# Designing a minibinder for a sensory rhodopsin transducer

How does a small helical protein grip a surface where greasy, polar and charged groups sit side by side? That is the problem posed by this site on the sensory rhodopsin transducer from Cytophagales. Covering hydrophobic side chains is generally favorable, but covering a polar group strips away water that a new partner must replace.

Target sequence: MMHGKTIWSFSAGRIPLNSHGPEPMFTSHDKISILNMTNRDADIAISIFYEDDREMDVKSIVVKSERLRKIRFNDLINPLPIPLDTPFSFVLVSSVPVIVQFSRVITAQRELAGIVVTPYYHPHE

Starting binder: SEEEANDAFIAMALLKISIINYYSDNDGGSDDDGEGSEEERRMVRMAIPFLRAFAEYLDAQLAAQ

In silico complex, binder last:
């Protein structure tokens, strides 16, 4: 039986604009945590979609076998960075089944705020 | 069903990811390419056998149906 999914999506990306406190711990961010518990590397394509007519952007990453990789959308600058404070959605496609968790941390003014969300995972074909 | 079993597996894996992230030093900060701190890597190495054992349990339950 398959354990995990190869296609994940999330519609509420928006990298927070402002941060307060020492970097990198207090840098506000949108992040995904990707667990690859298989014995093969996960080749991952993340398609980024915006509200306006700008072209879709595709990010490529690898999560090595038997690893948890945490990636801030703030750090995905190739081929193009994702603008701060700009709504986006993503579709993540992996070469092997993985587990994906989304989180957001906001450090602007006063208190740290965070959320953790499970992206939608699509049926395997 | 297989989908229900995979949903249960994913829920357990997400719980493990949340626990690892809570006890590592990266609630708002750490960006690495899957390397992580030594403690985080240790927790991942311990979590994988547990998740594999849970996956085997779920597979056995499906086979018994």
């Amino acid at each position: 039986m398959m354990h995990g999914k190869t296609i994940w999506s999330f519609s509420a990306g928006r990298i927070p604009l402002n941060s307060h406190g020492p970097e990198p711990m207090f840098t506000s961010h949108d992040k995904i945590s990707i667990l690859n518990m298989t014995n093969r590397d996960a080749d991952i394509a993340i398609s980024i979609f915006y509200e306006d007519d700008r072209e879709m952007d595709v990010k490529s990453i690898v999560v090595k076998s038997e690893r948890l990789r945490k990636i801030r959308f703030n750090d995905l600058i190739n081929p193009l960075p994702i603008p701060l404070d700009t709504p986006f959605s993503f579709v993540l496609v992996s070469s092997v089944p993985v587990i994906v968790q989304f989180s957001r941390v906001i450090t602007a003014q006063r208190e740290l705020a965070g959320i953790v969300v499970t992206p939608y995972y699509h049926p395997h074909e | 069903s297989e989908e229900e079993a995979n949903d249960a597996f994913i829920a357990m894996a997400l719980l493990k990811i949340s626990i690892i992230n809570y006890y590592s030093d990266n609630d708002g900060g750490s960006d690495d390419d899957g390397e992580g701190s030594e403690e985080e890597r240790r927790m991942v190495r311990m979590a994988i056998p547990f998740l594999r054992a849970f996956a085997e349990y779920l597979d056995a339950q499906l086979a018994a149906q």

The binder has 65 residues, with two helices joined by a loop. Helix 1 lies across target strand residues L35, L68, I99 and Q101, while helix 2 meets target M37, E66 and K70. Both also reach the target's N-terminus.

Each round mutates the working design, meaning the best binder so far. All structures here are computed, and every effect on binding is a prediction that no experiment has checked.

Round 1. Q: What do A8R in helix 1 and L62I in helix 2 do? A: Together they are predicted to improve binding. Position 8 has no lasting contact with the target before or after, and I62 gives up the packing of L62 against target M1. Elsewhere, binder R52 gains packing with target E66, while binder I10 leaves target K5. These shifts do not readily explain the gain. Both mutations enter the working design.

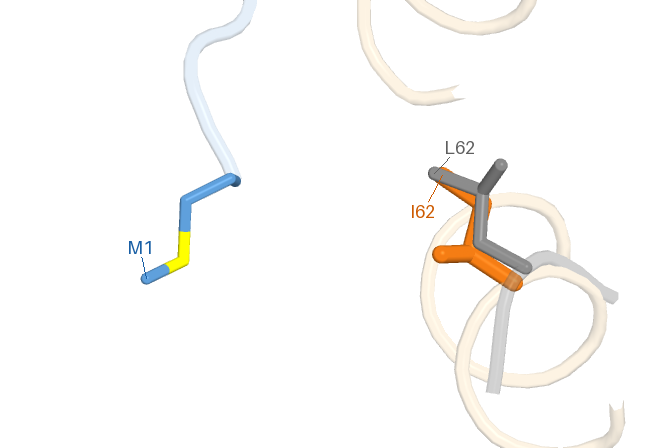
L62I beside target M1, with the old side chain in gray, the new one in orange and the target in blue. Dashes in these pictures mark polar contacts in a single prediction; only those that persist from model to model count as bonds in the text.

Round 2. Q: How does I17V, in helix 1, fare? A: Predicted binding is about the same. I17 rests against target L35, L68, I99 and Q101, and valine, one carbon smaller, reaches all but I99. Binder D27 also gains a salt bridge to target K31. A shorter branched side chain seems adequate here, but the working design keeps I17.

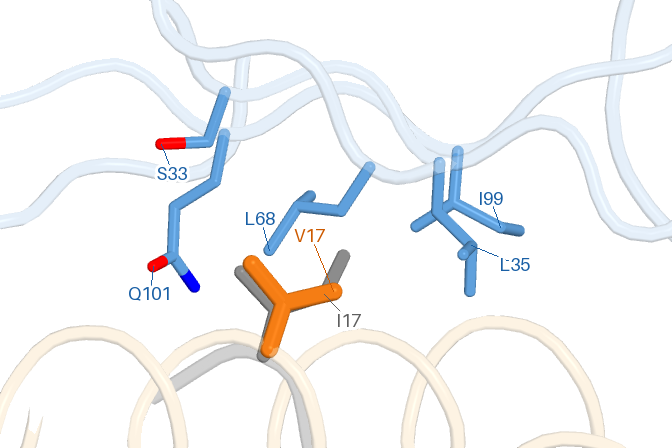
I17V among target S33, L35, L68, I99 and Q101.

Round 3. Q: What happens with F9K in helix 1? A: It is predicted to weaken binding sharply. F9 nestles against target H3, M37 and I99, whereas the lysine variant cannot be placed reliably on the target. A likely reason is the cost of putting a charge against a largely nonpolar patch. F9 stays.

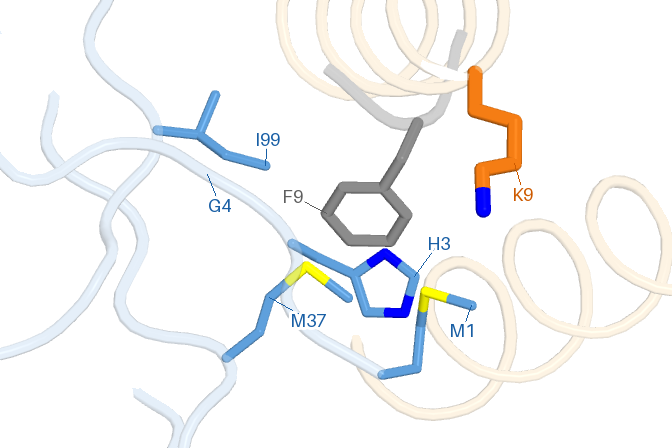
F9K with target M1, H3, G4, M37 and I99.

Round 4. Q: What about D7I and I17L, both in helix 1? A: The pair is predicted to impair binding severely and is dropped. D7 hydrogen bonds to target Y121 and lies against it, while I17 covers the patch around target L35. The variant's position is too uncertain to show new contacts. Isoleucine's side chain cannot hydrogen bond, and leucine moves the branch point at 17, so either could be responsible.

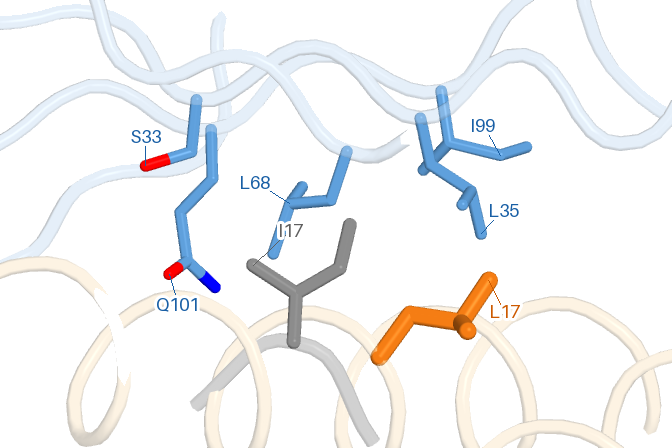
I17L, laid onto the earlier design's pose, with target S33, L35, L68, I99 and Q101.

Round 5. Q: What follows from A13Q in helix 1? A: Binding is predicted to weaken greatly. The methyl group of A13 sits against target I99, and with glutamine no dependable bound arrangement emerges. The helix probably lies too close to the target here for a longer, polar side chain. A13 remains.

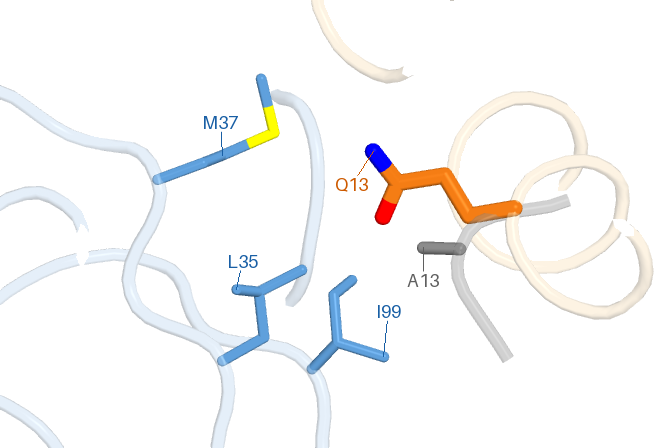
A13Q, superimposed on the earlier pose, near target L35, M37 and I99.

Round 6. Q: What does D31E do in the loop? A: It is predicted to leave binding essentially unchanged. D31 only grazes target R69 and I71, and the longer E31 finds no stable partner. Nearby, binder G34 gains a backbone hydrogen bond with target K70, and binder E35 forms a salt bridge with target R67. These bring no clear net benefit, and D31 stays.

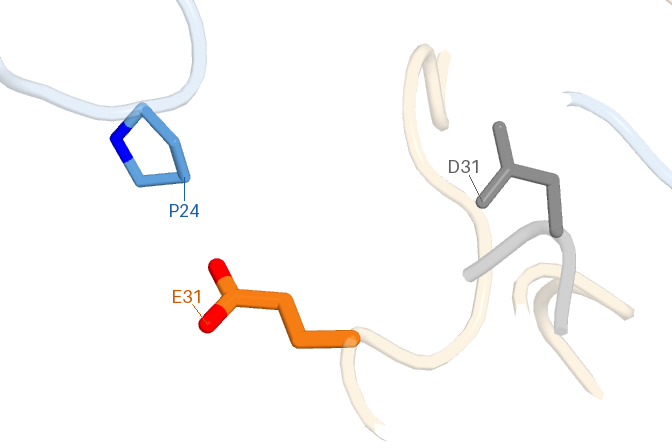
D31E and target P24, with the old binder laid onto the new pose.

Round 7. Q: How does S18L in helix 1 affect binding? A: It is predicted to impair binding heavily. S18 hydrogen bonds to target Q101, which leucine's side chain cannot do, and the variant has no trustworthy placement. That does not establish that the bond is essential, since leucine's shape could also be the trouble. Serine is retained.

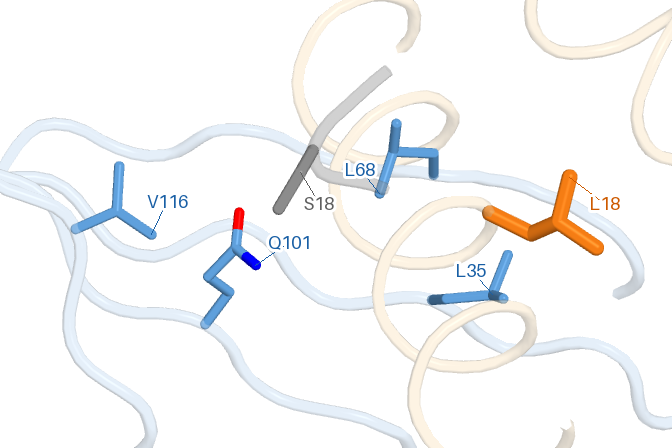
S18L, overlaid on the earlier pose, with target L35, L68, Q101 and V116.

Round 8. Q: What comes of E40R and V44A in helix 2? A: They are predicted to weaken binding substantially, and neither is kept. E40 forms a salt bridge with target K70, and V44 leans on target L68. How the variant would sit is unclear. Arginine could repel the lysine and alanine could leave the leucine less covered, but the two effects cannot be separated.

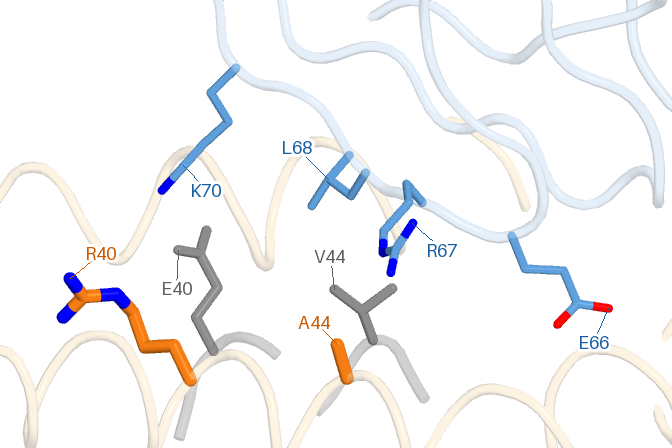
V44A and E40R, laid onto the earlier pose, facing target E66, R67, L68 and K70.

Round 9. Q: What if I17L is paired with D59F in helix 2? A: This combination is predicted to impair binding greatly and is discarded. L17 touches target S33 and L68 but loses L35, I99 and Q101. F59 trades a hydrogen bond to target H3 for packing against M1 and H3, and binder F9 slips off target I99. Both I17L variants fare poorly, which casts suspicion on leucine's shape, although neither isolates it.

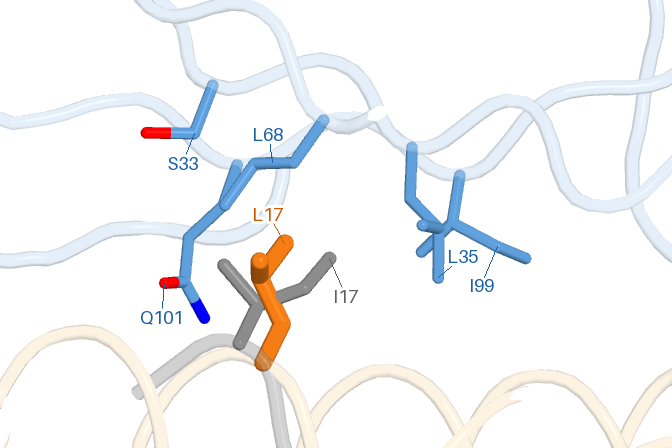
I17L surrounded by target S33, L35, L68, I99 and Q101.

Round 10. Q: What is the effect of F9Q in helix 1? A: Glutamine is predicted to weaken binding drastically, so F9 stays. The ring that meets target H3, M37 and I99 is gone, and no convincing complex results. Because glutamine is neutral, charge alone cannot account for both this and F9K. Lost hydrophobic packing is the simpler inference.

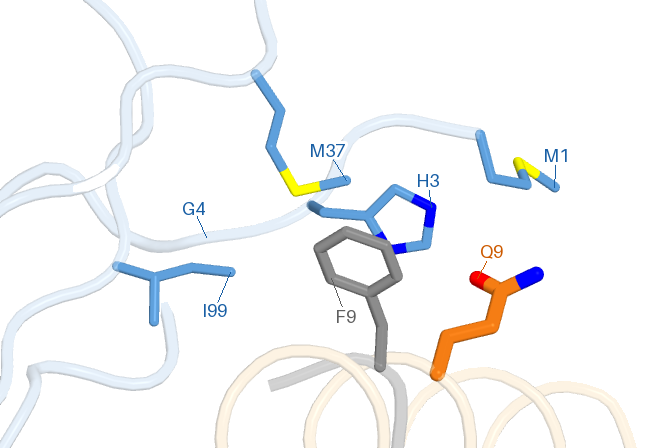
F9Q alongside target M1, H3, G4, M37 and I99.

Round 11. Q: How does L14F in helix 1 compare? A: Predicted binding holds about level. Like L14, F14 contacts target Q101 and T118 and hydrogen bonds to Q101 through its backbone. It exchanges target I99 for V116 and V117, while binder I10 loses target I99 and gains W8. The larger ring seems mainly to redistribute packing, and L14 is retained.

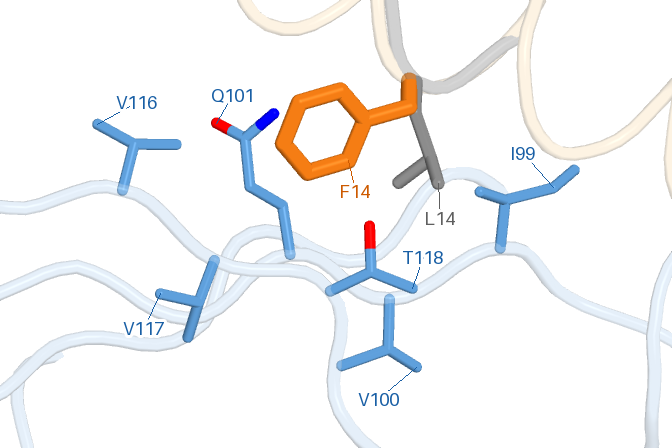
L14F with target I99, V100, Q101, V116, V117 and T118.

Round 12. Q: What do F9L and S24T, both in helix 1, do together? A: They are predicted to strengthen binding, and both join the working design. L9 keeps target H3 and M37 but no longer reaches I99, and T24 preserves serine's hydrogen bond to target K70. Packing shifts elsewhere too: binder L58 meets target M1 as binder E2 leaves it, and binder V44 gains target R67. Leucine apparently supplies enough nonpolar surface, though neither mutation can be credited alone.

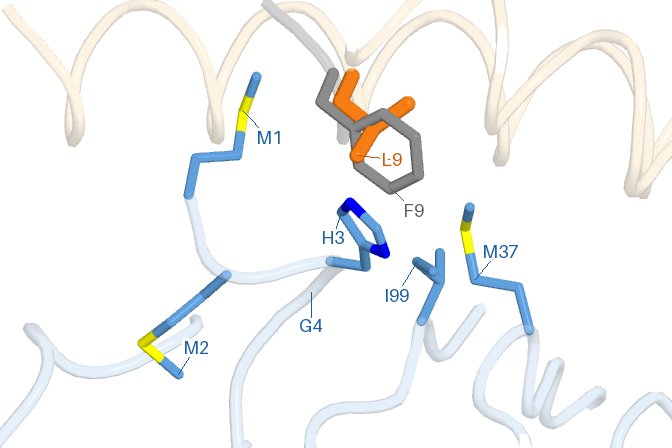
F9L near target M1, M2, H3, G4, M37 and I99.

Round 13. Q: What results from R52E and L58T in helix 2? A: Little change in binding is predicted. R52 has a salt bridge with target E66 and a hydrogen bond to the backbone of target M37, whereas E52 merely brushes target H3 and M37. T58 loses leucine's contact with target M1. New backbone bonding and packing between binder D27 and target M25 may compensate. Neither mutation is adopted.

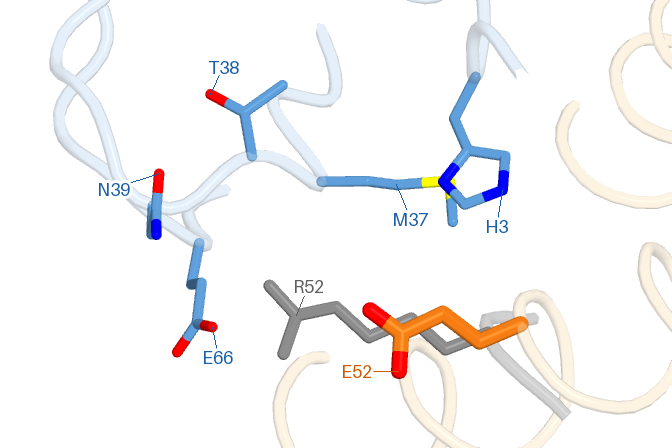
R52E with target H3, M37, T38, N39 and E66.

Round 14. Q: How do I17F in helix 1 and D27E in the loop fare? A: They are predicted to impair binding severely and are set aside. I17 fits among target L35, L68, I99 and Q101, while D27 only skims target P24 and M25. The variant's contacts cannot be read with confidence. Crowding by the ring is plausible, though D27E may contribute.

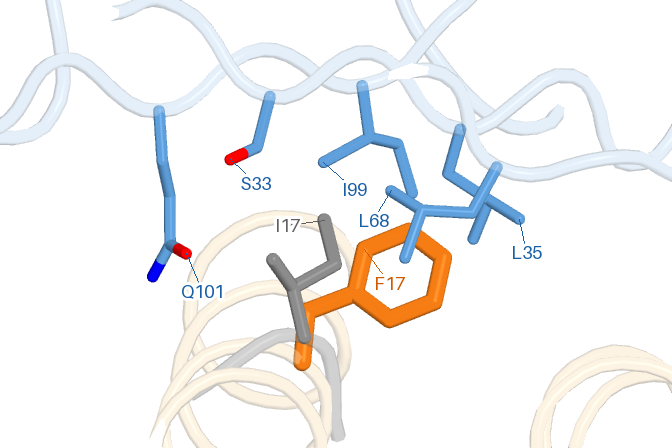
I17F amid target S33, L35, L68, I99 and Q101.

Round 15. Q: What about N6M in helix 1 with G28W in the loop? A: Binding is predicted to weaken sharply, and the working design stands. N6 lies against target M1, M2 and G4 and hydrogen bonds to the G4 backbone, while the backbone of G28 bonds to target R72. No reliable placement is found for the variant. Methionine lacks asparagine's amide, and tryptophan may block a turn that glycine allows, so either could matter.

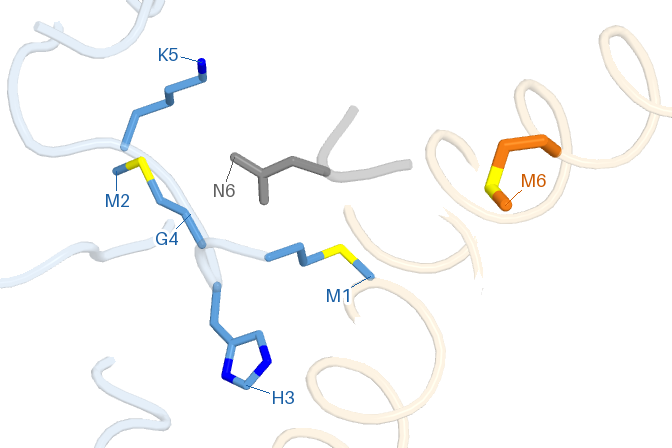
N6M, superimposed on the earlier pose, beside target M1, M2, H3, G4 and K5.

Round 16. Q: What do the loop mutations N26K and D31N change? A: Predicted binding is much as before. Position 26 makes only glancing contact with target M25 either way. By now D31 lies against target R69 and K70 and hydrogen bonds to the K70 backbone. N31 does likewise and adds a bond to the backbone of target L68, but binder T24 and D25 lose their polar links to K70. The changes may cancel, and neither mutation is kept.

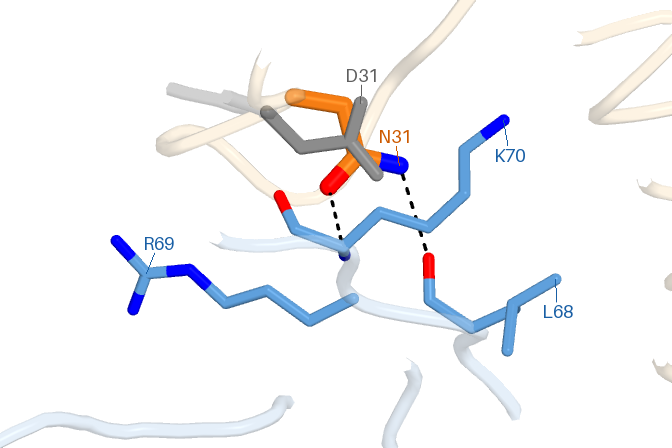
D31N next to target L68, R69 and K70.

Round 17. Q: What happens with S18Y in helix 1? A: It is predicted to make little difference to binding, and S18 stays. Tyrosine gives up the hydrogen bond to target Q101 and rests against target V116. Neither that bond nor small size therefore seems essential. The contacts do not explain why leucine fares so differently, and the working design has also changed since that round.

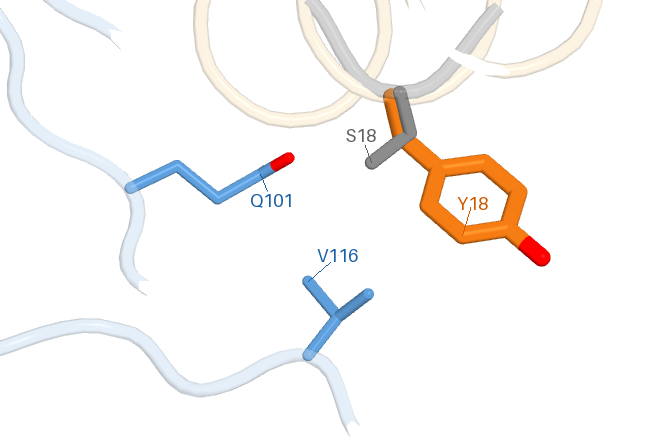
S18Y with target Q101 and V116.

Round 18. Q: What does E40Q do in helix 2? A: It is predicted to improve binding and is carried forward. The salt bridge from E40 to target K70 becomes a hydrogen bond, and Q40 also settles against target L68 and bonds to its backbone. An amide can both donate and accept hydrogen bonds, while a carboxylate only accepts, which may let glutamine serve both partners.

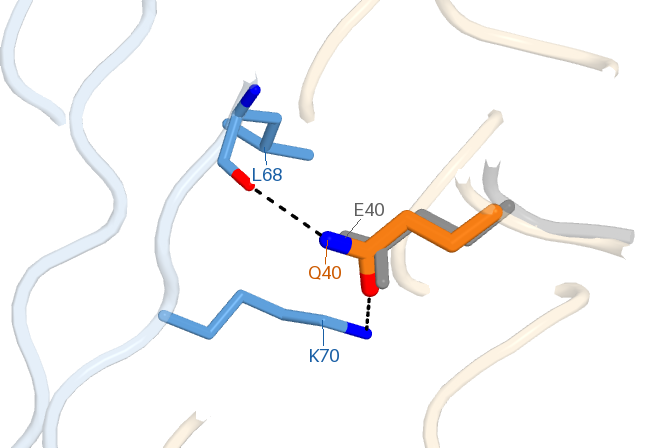
E40Q beside target L68 and K70.

Round 19. Q: How do L9F in helix 1 and P49A in helix 2 compare? A: The pair is predicted to leave binding about where it is. F9 regains target I99 alongside H3 and M37, and position 49 has no persistent target contact as either residue. Binder D59 recovers its hydrogen bond to target H3, while binder Q40 loses packing with target L68. Either hydrophobic residue seems to suit position 9, and neither mutation is taken up.

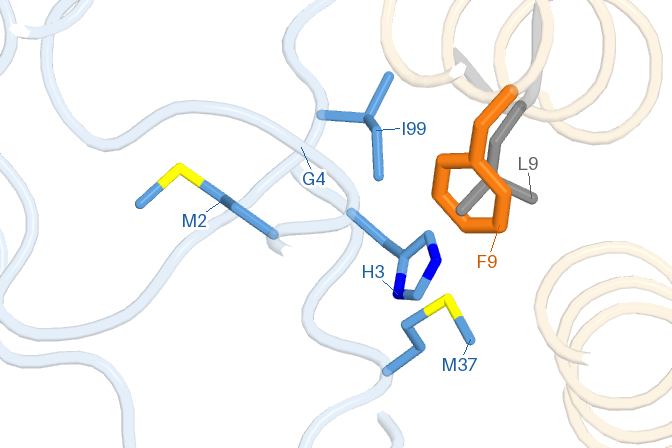
L9F with target M2, H3, G4, M37 and I99.

The best design overall carries A8R, F9L, S24T, E40Q and L62I. Together these are predicted to strengthen binding greatly over the start, and the interface is modelled with confidence.

Final binder: SEEEANDRLIAMALLKISIINYYTDNDGGSDDDGEGSEEQRRMVRMAIPFLRAFAEYLDAQIAAQ

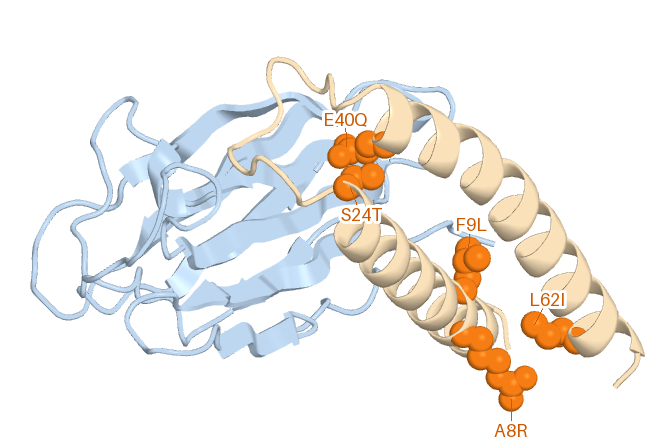
The whole final complex, with the target in pale blue, the binder in pale orange and side chains that differ from the start as orange spheres.

So what does this target want from a binder? The predictions favor a hydrophobic stripe on helix 1, at positions 9, 10, 13, 14 and 17, covering target L35, M37, L68 and I99. Position 9 suits leucine or phenylalanine, with lysine and glutamine to be avoided. Position 13 favors small alanine over glutamine, while 14 accepts leucine or phenylalanine. Position 17 suits the beta-branched isoleucine or valine. Leucine and phenylalanine look risky there, though both appear only in double mutations.

Around that stripe, the predictions favor well-placed polar groups, most clearly glutamine at binder position 40, which links target K70 and the L68 backbone. Binder N6, D7, G28, V44 and D59 are prudent to keep, although the evidence again comes from pairs, as does the warning against arginine at 40. Position 18 accommodates serine or tyrosine, but leucine there is predicted to impair binding heavily, so extra hydrophobic surface appears useful only where it fits the target.